# Side-chain substitutions in a minibinder against a Bacillaceae flavodoxin domain-containing protein

Target sequence: MKTLILYESKHGTVAHAASILAESLNGEVVAVKLSDDNIPPLAGFDAVILGGSIYFGKIQKTMSRYIVKNRQELLRKKLGLFICGAHPDQKEREKELQQAYPKELMIQAAAADILGYQIHIQELNLLEAIIVKSILGLKEDKDGLDRGKIEAFARKMNK

Starting minibinder, 67 residues: SNEEKAREAARDAEQIKDPYFRGMAYAIIYAYVLGKREEGIRILREIARKYPEYRDVVEFVIRKYRQ

Here is the predicted structure of the unmutated complex.
């Protein structure tokens, strides 16, 4: 199985989740950031995994644009969909996942989950630090990536 | 000062191209940095009306500033 992981990440959390996921996937894995210039054609891959961050319930526009442009081909692949997001309530995180990707992709997906989050305070600009402090109450770095969910996601993709 | 921090944060917010994210950023600056809680909440309510698909998470933010 040859798998393409397409991700969008501002502060590296989604990239880190993608890297851990790649270690658990069978076969060849290529991970590419959507904002990079060289997105490989989907035709060369059996499986595609999309991963993005959620901010205030909305996935990054780069991911949404890619999905609109490539919808038909994505629907023909073995598909994995994940988000990284920090909403404290589990039911709200599930709503965010269901909203992040078009319903037809969510129905097609072999794996779909919320893989947690990381916050590195030193990487944030002033506005981002204010948001993290006032909304999440975080004053220190946080590693909340869920390795158990990443492994379960990989098992579903490996079937 | 709070006003200096608000101006710095507003400069960061101006770099945000997505109008939904930018609106959320300004509302937070008003409510948290400037201490103008009711003004920030009014902006958040307008955002929730304009972007009903994100209403639940915007209401979560509103609740943070009502505490």
């Amino acid at each position: 199985m040859k798998t393409l992981i397409l991700y969008e990440s501002k502060h590296g959390t989604v990239a880190h989740a993608a890297s851990i996921l790649a270690e658990s996937l069978n076969g060849e894995v290529v991970a590419v950031k959507l904002s990079d210039d060289n997105i490989p054609p989907l035709a060369g891959f059996d499986a595609v995994i999309l991963g993005g961050s959620i901010y205030f319930g909305k996935i990054q526009k780069t991911m949404s644009r890619y999905i609109v442009k490539n919808r038909q081909e994505l629907l023909r692949k073995k598909l994995g969909l994940f988000i990284c997001g920090a909403h404290p309530d589990q039911k709200e995180r599930e709503k965010e996942l269901q909203q992040a990707y078009p319903k037809e992709l969510m129905i097609q997906a072999a794996a779909a989950d919320i893989l947690g989050y990381q916050i590195h305070i030193q990487e944030l600009n002033l506005l981002e630090a204010i948001i993290v402090k006032s909304i999440l109450g975080l004053k220190e770095d946080k590693d909340g990536l869920d390795r158990g969910k990443i492994e379960a996601f990989a098992r579903k993709m490996n079937k | 000062s709070n006003e200096e921090k608000a101006r710095e944060a507003a400069r960061d917010a101006e770099q945000i191209k997505d109008p939904y994210f930018r609106g959320m950023a300004y509302a937070i600056i008003y409510a948290y940095v400037l201490g103008k809680r009711e003004e920030g909440i009014r902006i958040l309510r307008e955002i929730a009306r304009k972007y009903p698909e994100y209403r639940d998470v915007v209401e979560f933010v509103i609740r943070k500033y009502r505490q």

The target site combined a loop bearing Tyr55, Phe56 and Lys58 with a hydrophobic helical surface formed by Leu126, Leu127, Ile130, Ile131 and Ile135. The binder met it with helices 1, 2 and 4 and with loop residues. All structures and outcomes described here are unverified computational predictions, not measurements. Each variant was made from, and compared with, the best design up to that point, termed the parent sequence.

## 1. Binder positions 9, 21 and 32

With phenylalanine in place of Ala9, isoleucine in place of Phe21 and leucine in place of Tyr32, predicted binding weakened greatly. The original residues had touched target Leu127, Tyr55/Lys58 and Ile130/Ser134, respectively. No reliable complex emerged, and no single substitution could be blamed.

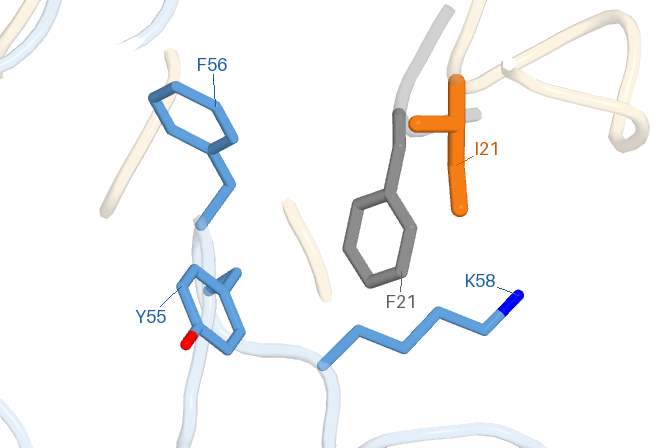
Isoleucine (new, orange) in place of Phe21 (old, gray), overlaid on the parent pose near target Tyr55, Phe56 and Lys58 (blue). These views use one predicted model apiece and draw its polar contacts as dashes; the text goes by what most predictions agree on, which may be fewer bonds.

## 2. Binder positions 18, 53 and 60

In silico, tryptophan in place of Asp18, glutamine in place of Glu53 and isoleucine in place of Phe60 lowered affinity sharply, leaving the pose uncertain. Asp18 had formed a salt bridge with target Lys58, which tryptophan cannot do. The Glu53 backbone had hydrogen-bonded to target Gln99, and Phe60 had rested against target His87, Pro88 and Ile135.

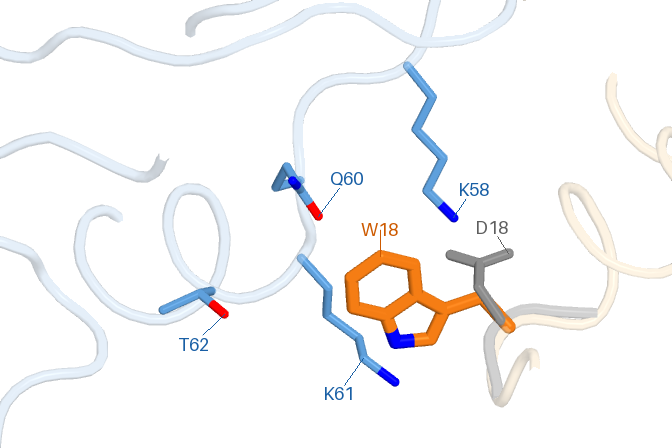
Tryptophan in place of Asp18, overlaid on the parent pose near target Lys58 and Lys61.

## 3. Binder positions 17 and 65

With aspartate in place of Lys17 and phenylalanine in place of Tyr65, the binder was expected to bind more avidly. The loop lysine had lacked a steady partner, whereas aspartate formed salt bridges with target Lys61 and Arg65. Phenylalanine kept contact with target Ile135 but gave up the hydrogen bond to target Ser134, and binder helix 1 lost some contacts. Charge pairing plausibly outweighed these losses, and this variant became the parent sequence.

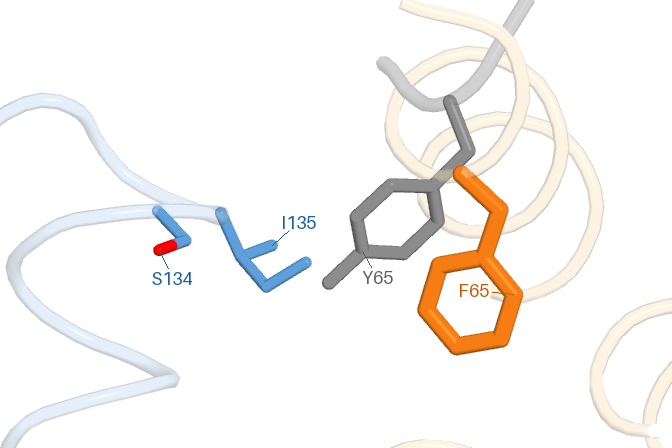
Phenylalanine in place of Tyr65, beside target Ser134 and Ile135.

## 4. Binder positions 32 and 65

Leucine in place of Tyr32, with tyrosine in place of Phe65, was predicted to be strongly affinity-reducing. Tyr32 had covered target Ile130, Ser134 and Ile135, but leucine only grazed the first two. The restored Tyr65 touched target Ile135 without recovering its hydrogen bond. Either substitution could have contributed.

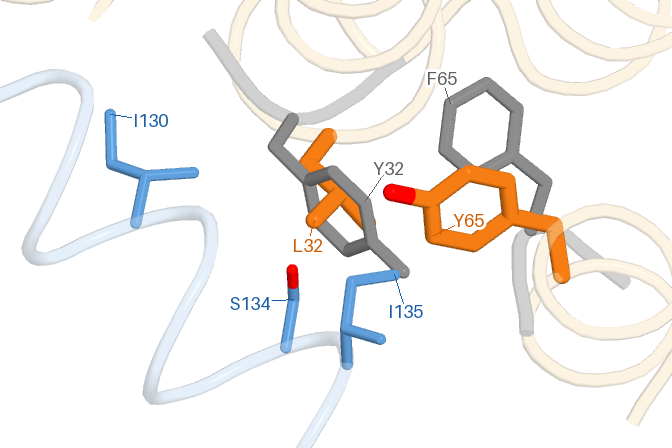
Leucine in place of Tyr32 and tyrosine in place of Phe65, beside target Ile130, Ser134 and Ile135.

## 5. Binder positions 21, 32 and 56

With isoleucine in place of Phe21, valine in place of Tyr32 and glutamate in place of Asp56, predicted binding improved. Ile21 kept target Tyr55 and exchanged target Lys58 for Phe56, perhaps a better hydrophobic match. Val32 still packed against target Ile130 and Ser134, so a ring appeared dispensable there. Glu56 retained the salt bridge to target Lys95, and binder helix 1 regained its lost contacts. All three substitutions were carried forward.

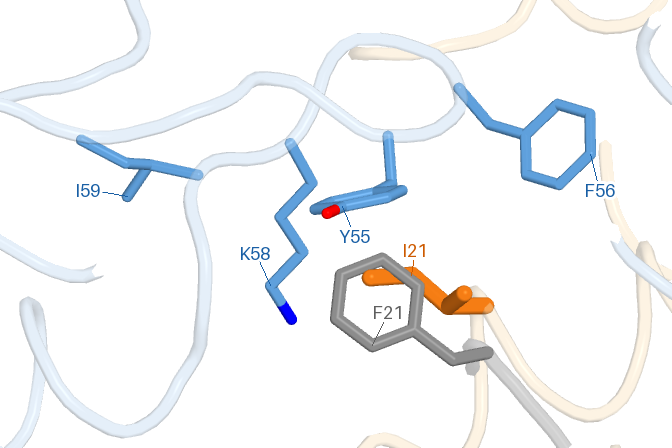
Isoleucine in place of Phe21, beside target Tyr55, Phe56 and Lys58.

## 6. Binder positions 20 and 56

With phenylalanine in place of both Tyr20 and Glu56, computed affinity declined steeply. No dependable pose resulted. The variant lacked both the hydroxyl that had presumably bonded to the backbone of target Phe56 and the carboxylate that had paired with target Lys95.

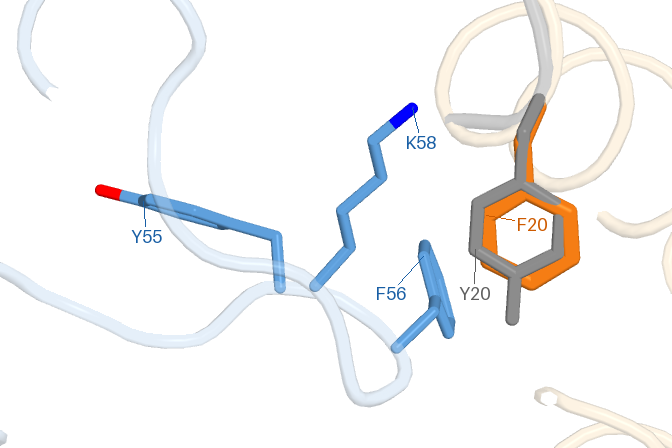
Phenylalanine in place of Tyr20, overlaid on the parent pose near target Phe56 and Lys58.

## 7. Binder positions 18, 21 and 56

With asparagine in place of Asp18, valine in place of Ile21 and glutamine in place of Glu56, the binder was expected to bind far less avidly. Its placement was uncertain, but neutral amides could not preserve the salt bridges to target Lys58 and Lys95, and valine offered less surface to target Tyr55 and Phe56.

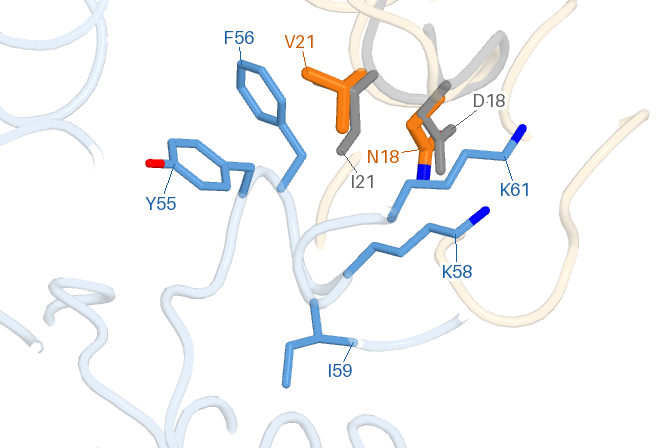
Valine in place of Ile21 and asparagine in place of Asp18, overlaid on the parent pose near target Tyr55, Phe56 and Lys58.

## 8. Binder positions 17, 21 and 24

Lysine in place of Asp17, phenylalanine in place of Ile21 and glutamine in place of Met24 were together modelled as strongly affinity-reducing, with no trustworthy pose. Lysine returned a positive charge near target Lys61, and glutamine put a polar group where methionine had met target Phe56. Both were plausible costs.

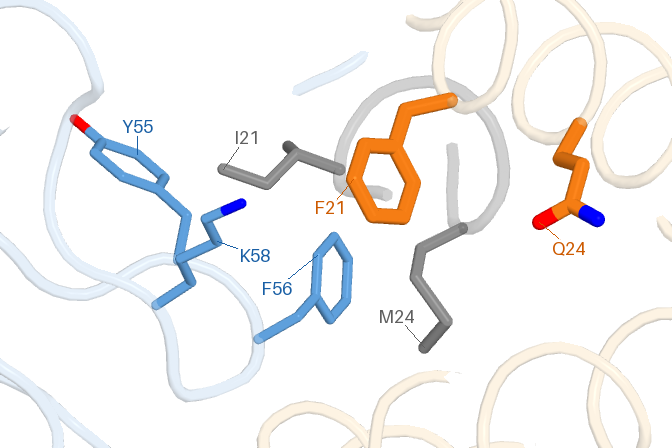
Phenylalanine in place of Ile21 and glutamine in place of Met24, overlaid on the parent pose near target Tyr55 and Phe56.

## 9. Binder positions 12, 17 and 64

With tyrosine in place of Asp12, lysine in place of Asp17 and arginine in place of Lys64, predicted binding weakened greatly. Asp12 had hydrogen-bonded to the backbone of target Leu126 and Leu127, the Asp17 backbone had bonded to target Lys61, and Lys64 had touched target Ile135. The new contacts could not be established.

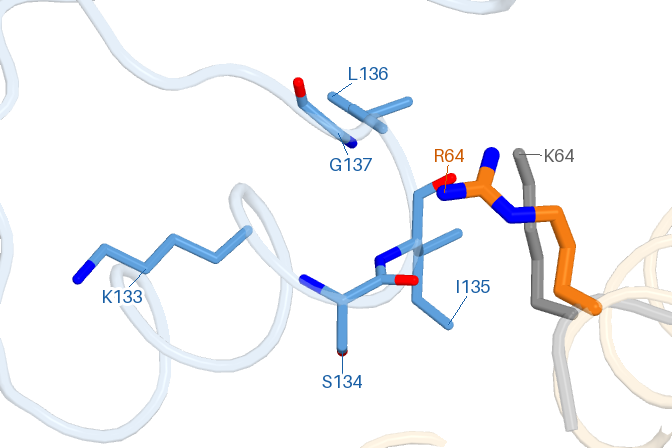
Arginine in place of Lys64, overlaid on the parent pose near target Ser134 and Ile135.

## 10. Binder positions 12 and 24

In silico, histidine in place of Asp12 and tyrosine in place of Met24 reduced affinity severely, and the complex was poorly defined. Histidine may have disrupted the bonds to the target backbone, while a rigid ring may have fitted against target Phe56 less readily than flexible methionine.

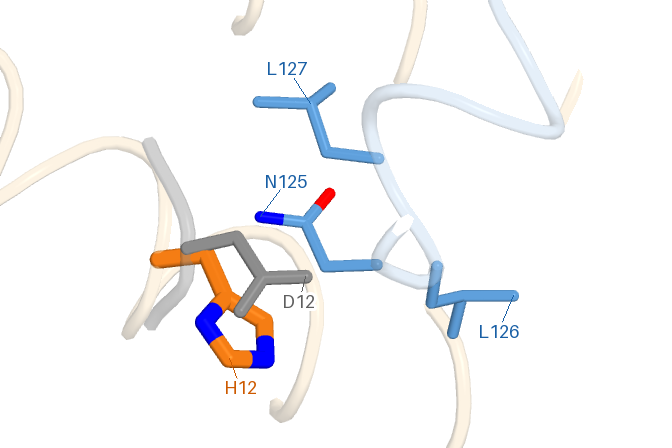
Histidine in place of Asp12, overlaid on the parent pose near target Asn125, Leu126 and Leu127.

## 11. Binder position 12

With only isoleucine in place of Asp12, the binder was expected to bind far less avidly and could not be placed reliably. Target Leu126 and Leu127 begin a helix, whose exposed backbone amides aspartate probably capped. A hydrocarbon side chain cannot accept such hydrogen bonds.

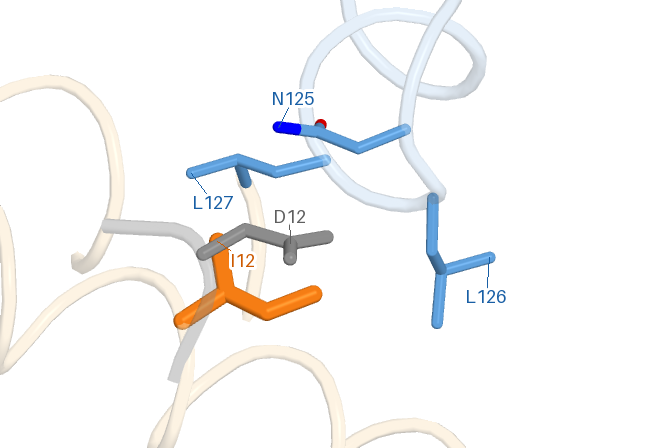
Isoleucine in place of Asp12, beside target Asn125, Leu126 and Leu127.

## 12. Binder positions 20 and 60

Leucine in place of both Tyr20 and Phe60 was predicted to be strongly affinity-reducing. The pose was unresolved, but leucine could not reproduce tyrosine's hydrogen bond to target Phe56 and probably covered target His87, Pro88 and Ile135 less fully than phenylalanine.

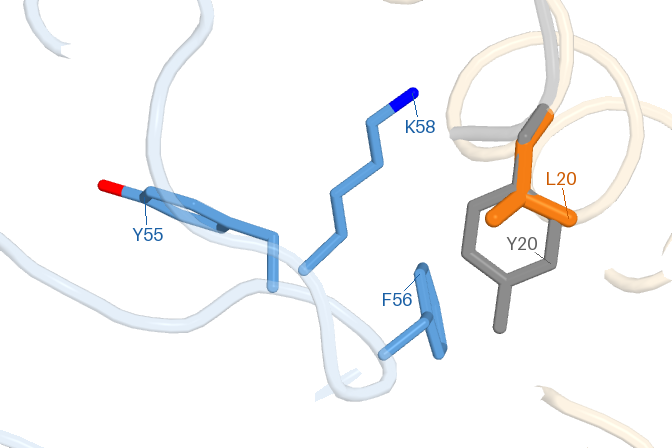
Leucine in place of Tyr20, overlaid on the parent pose near target Phe56 and Lys58.

## 13. Binder positions 13 and 32

With histidine in place of both Ala13 and Val32, predicted binding weakened sharply, and no convincing complex formed. Alanine had only brushed target Leu127, while valine had lain against target Ile130 and Ser134. Larger, polar rings may have suited this mostly hydrophobic surface poorly.

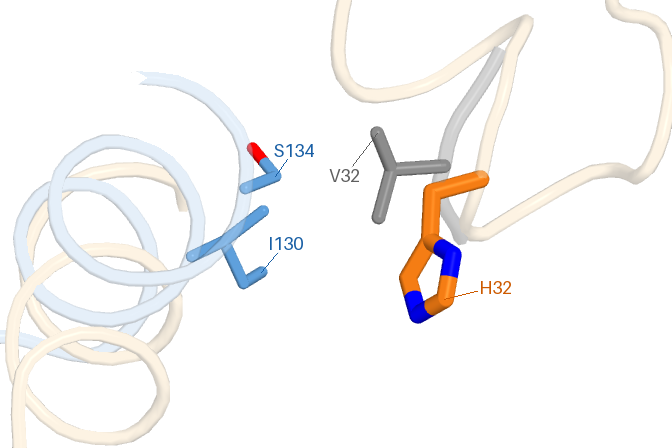
Histidine in place of Val32, overlaid on the parent pose near target Ile130 and Ser134.

## 14. Binder position 57

With serine in place of Val57, computed affinity improved over the parent sequence. Valine, on helix 4, had simply packed against target Phe56. Serine kept that contact and added a hydrogen bond to the same residue's backbone, the likely source of the gain, although binder Phe65 lost contact with target Ile135. The substitution was carried forward.

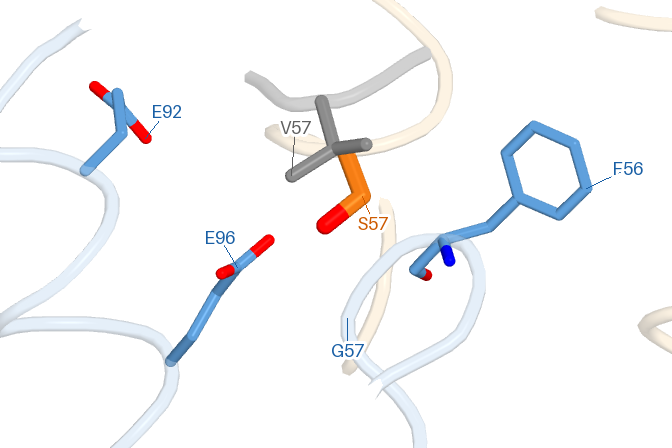
Serine in place of Val57, beside target Phe56 and Gly57.

## 15. Binder positions 25 and 53

With lysine in place of Ala25 and aspartate in place of Glu53, the binder was expected to bind much less avidly and had no clear pose. Alanine had sat against target Leu127, where a long, charged side chain probably fitted badly. Glu53 had bonded to target Gln99 through its backbone, so the effect of shortening it was less obvious.

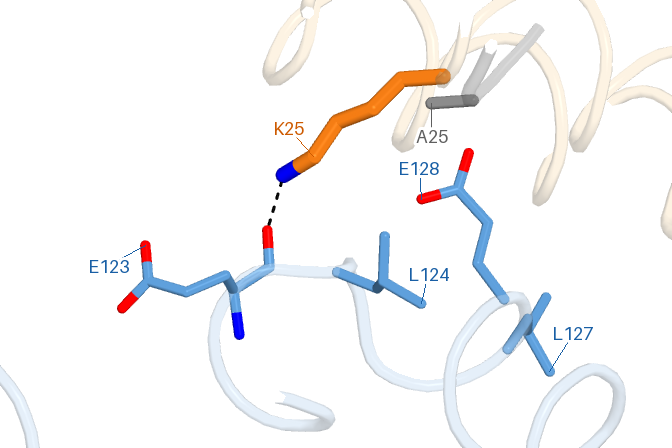
Lysine in place of Ala25, beside target Leu124, Leu127 and Glu128.

## 16. Binder positions 28 and 56

Methionine in place of Ile28, with histidine in place of Glu56, was modelled as affinity-reducing. Methionine retained target Ile131 and Ile135 but lost target Phe56, so it no longer linked the two halves of the site. Histidine touched target Lys95 without a salt bridge. Either loss could have mattered.

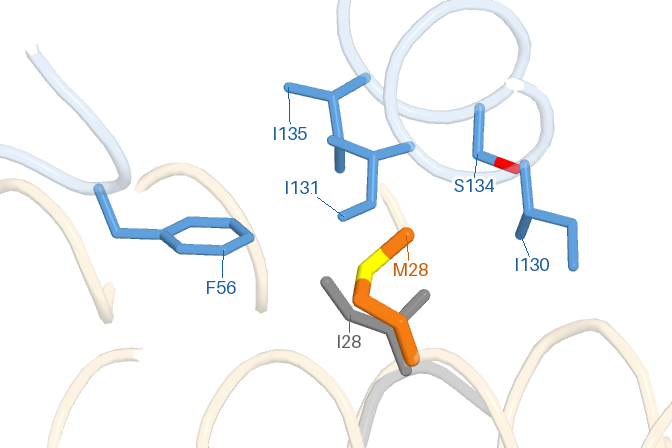
Methionine in place of Ile28, beside target Phe56, Ile131 and Ile135.

## 17. Binder position 12

With tyrosine in place of Asp12, predicted binding weakened greatly. The ring still lay against target Asn125 and Leu127, but the hydrogen bonds to the target backbone disappeared, suggesting that packing could not replace helix capping. Binder Asp17 also lost its salt bridge to target Arg65, and binder Phe60 its contact with target Pro88.

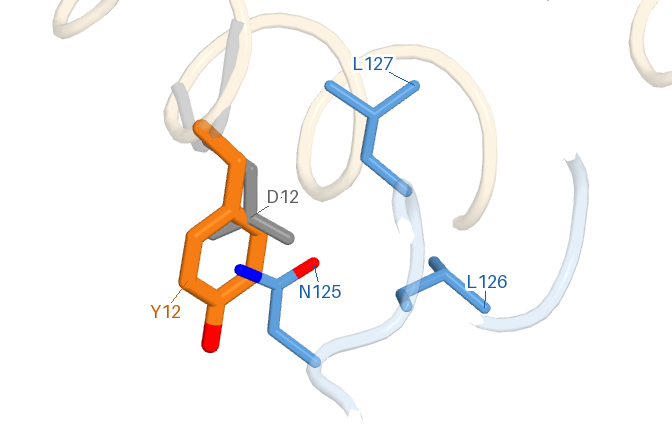
Tyrosine in place of Asp12, beside target Asn125, Leu126 and Leu127.

## 18. Binder positions 33, 56 and 60

In silico, leucine in place of Val33, tyrosine in place of Glu56 and asparagine in place of Phe60 lowered affinity steeply, leaving no credible pose. Possible causes included extra bulk against target Ile130, the missing charge opposite target Lys95, and loss of the ring against target His87, Pro88 and Ile135.

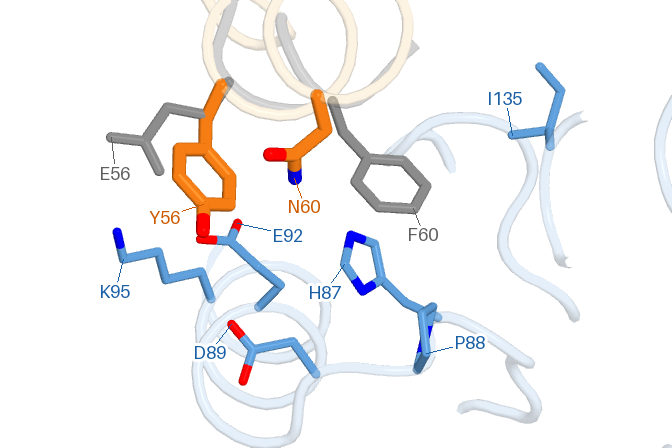
Tyrosine in place of Glu56 and asparagine in place of Phe60, overlaid on the parent pose near target His87, Pro88, Lys95 and Ile135.

## The preferred design and its interface

Variant 14 was the best overall, with predicted binding far better than that of the starting design. It carried Asp17, Ile21, Val32, Glu56, Ser57 and Phe65.

Final sequence: SNEEKAREAARDAEQIDDPYIRGMAYAIIYAVVLGKREEGIRILREIARKYPEYRESVEFVIRKFRQ

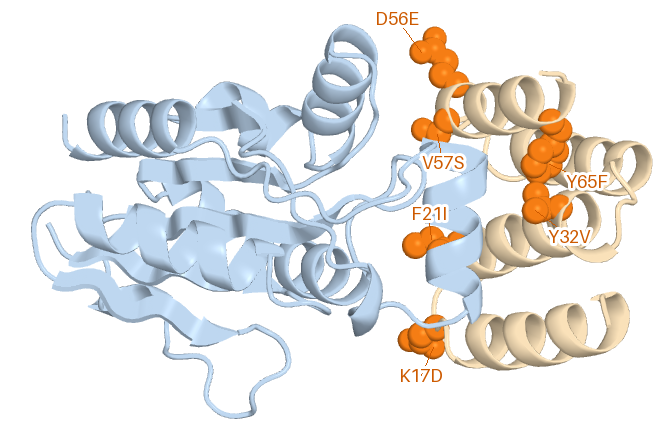
The final complex, with the target pale blue, the binder pale orange and side chains differing from the start as orange spheres.

The predictions most clearly favored hydrogen bonds to the target backbone: aspartate at binder position 12 for target Leu126 and Leu127, and serine at 57 for target Phe56. Only these positions were varied alone, so the remaining preferences are more tentative.

Around target Phe56, the predictions favored binder Tyr20 and the hydrophobic Ile21, Met24 and Ile28. Along the target helix they favored compact nonpolar residues at binder positions 9, 25, 32 and 33, with binder Phe60 against target His87, Pro88 and Ile135. Acidic residues at binder positions 17, 18 and 56 complemented target Lys61/Arg65, Lys58 and Lys95, respectively. The predictions argued against replacing binder Asp12, removing those acidic groups, giving up the rings at 20 and 60, or placing bulky or charged side chains against target Leu127.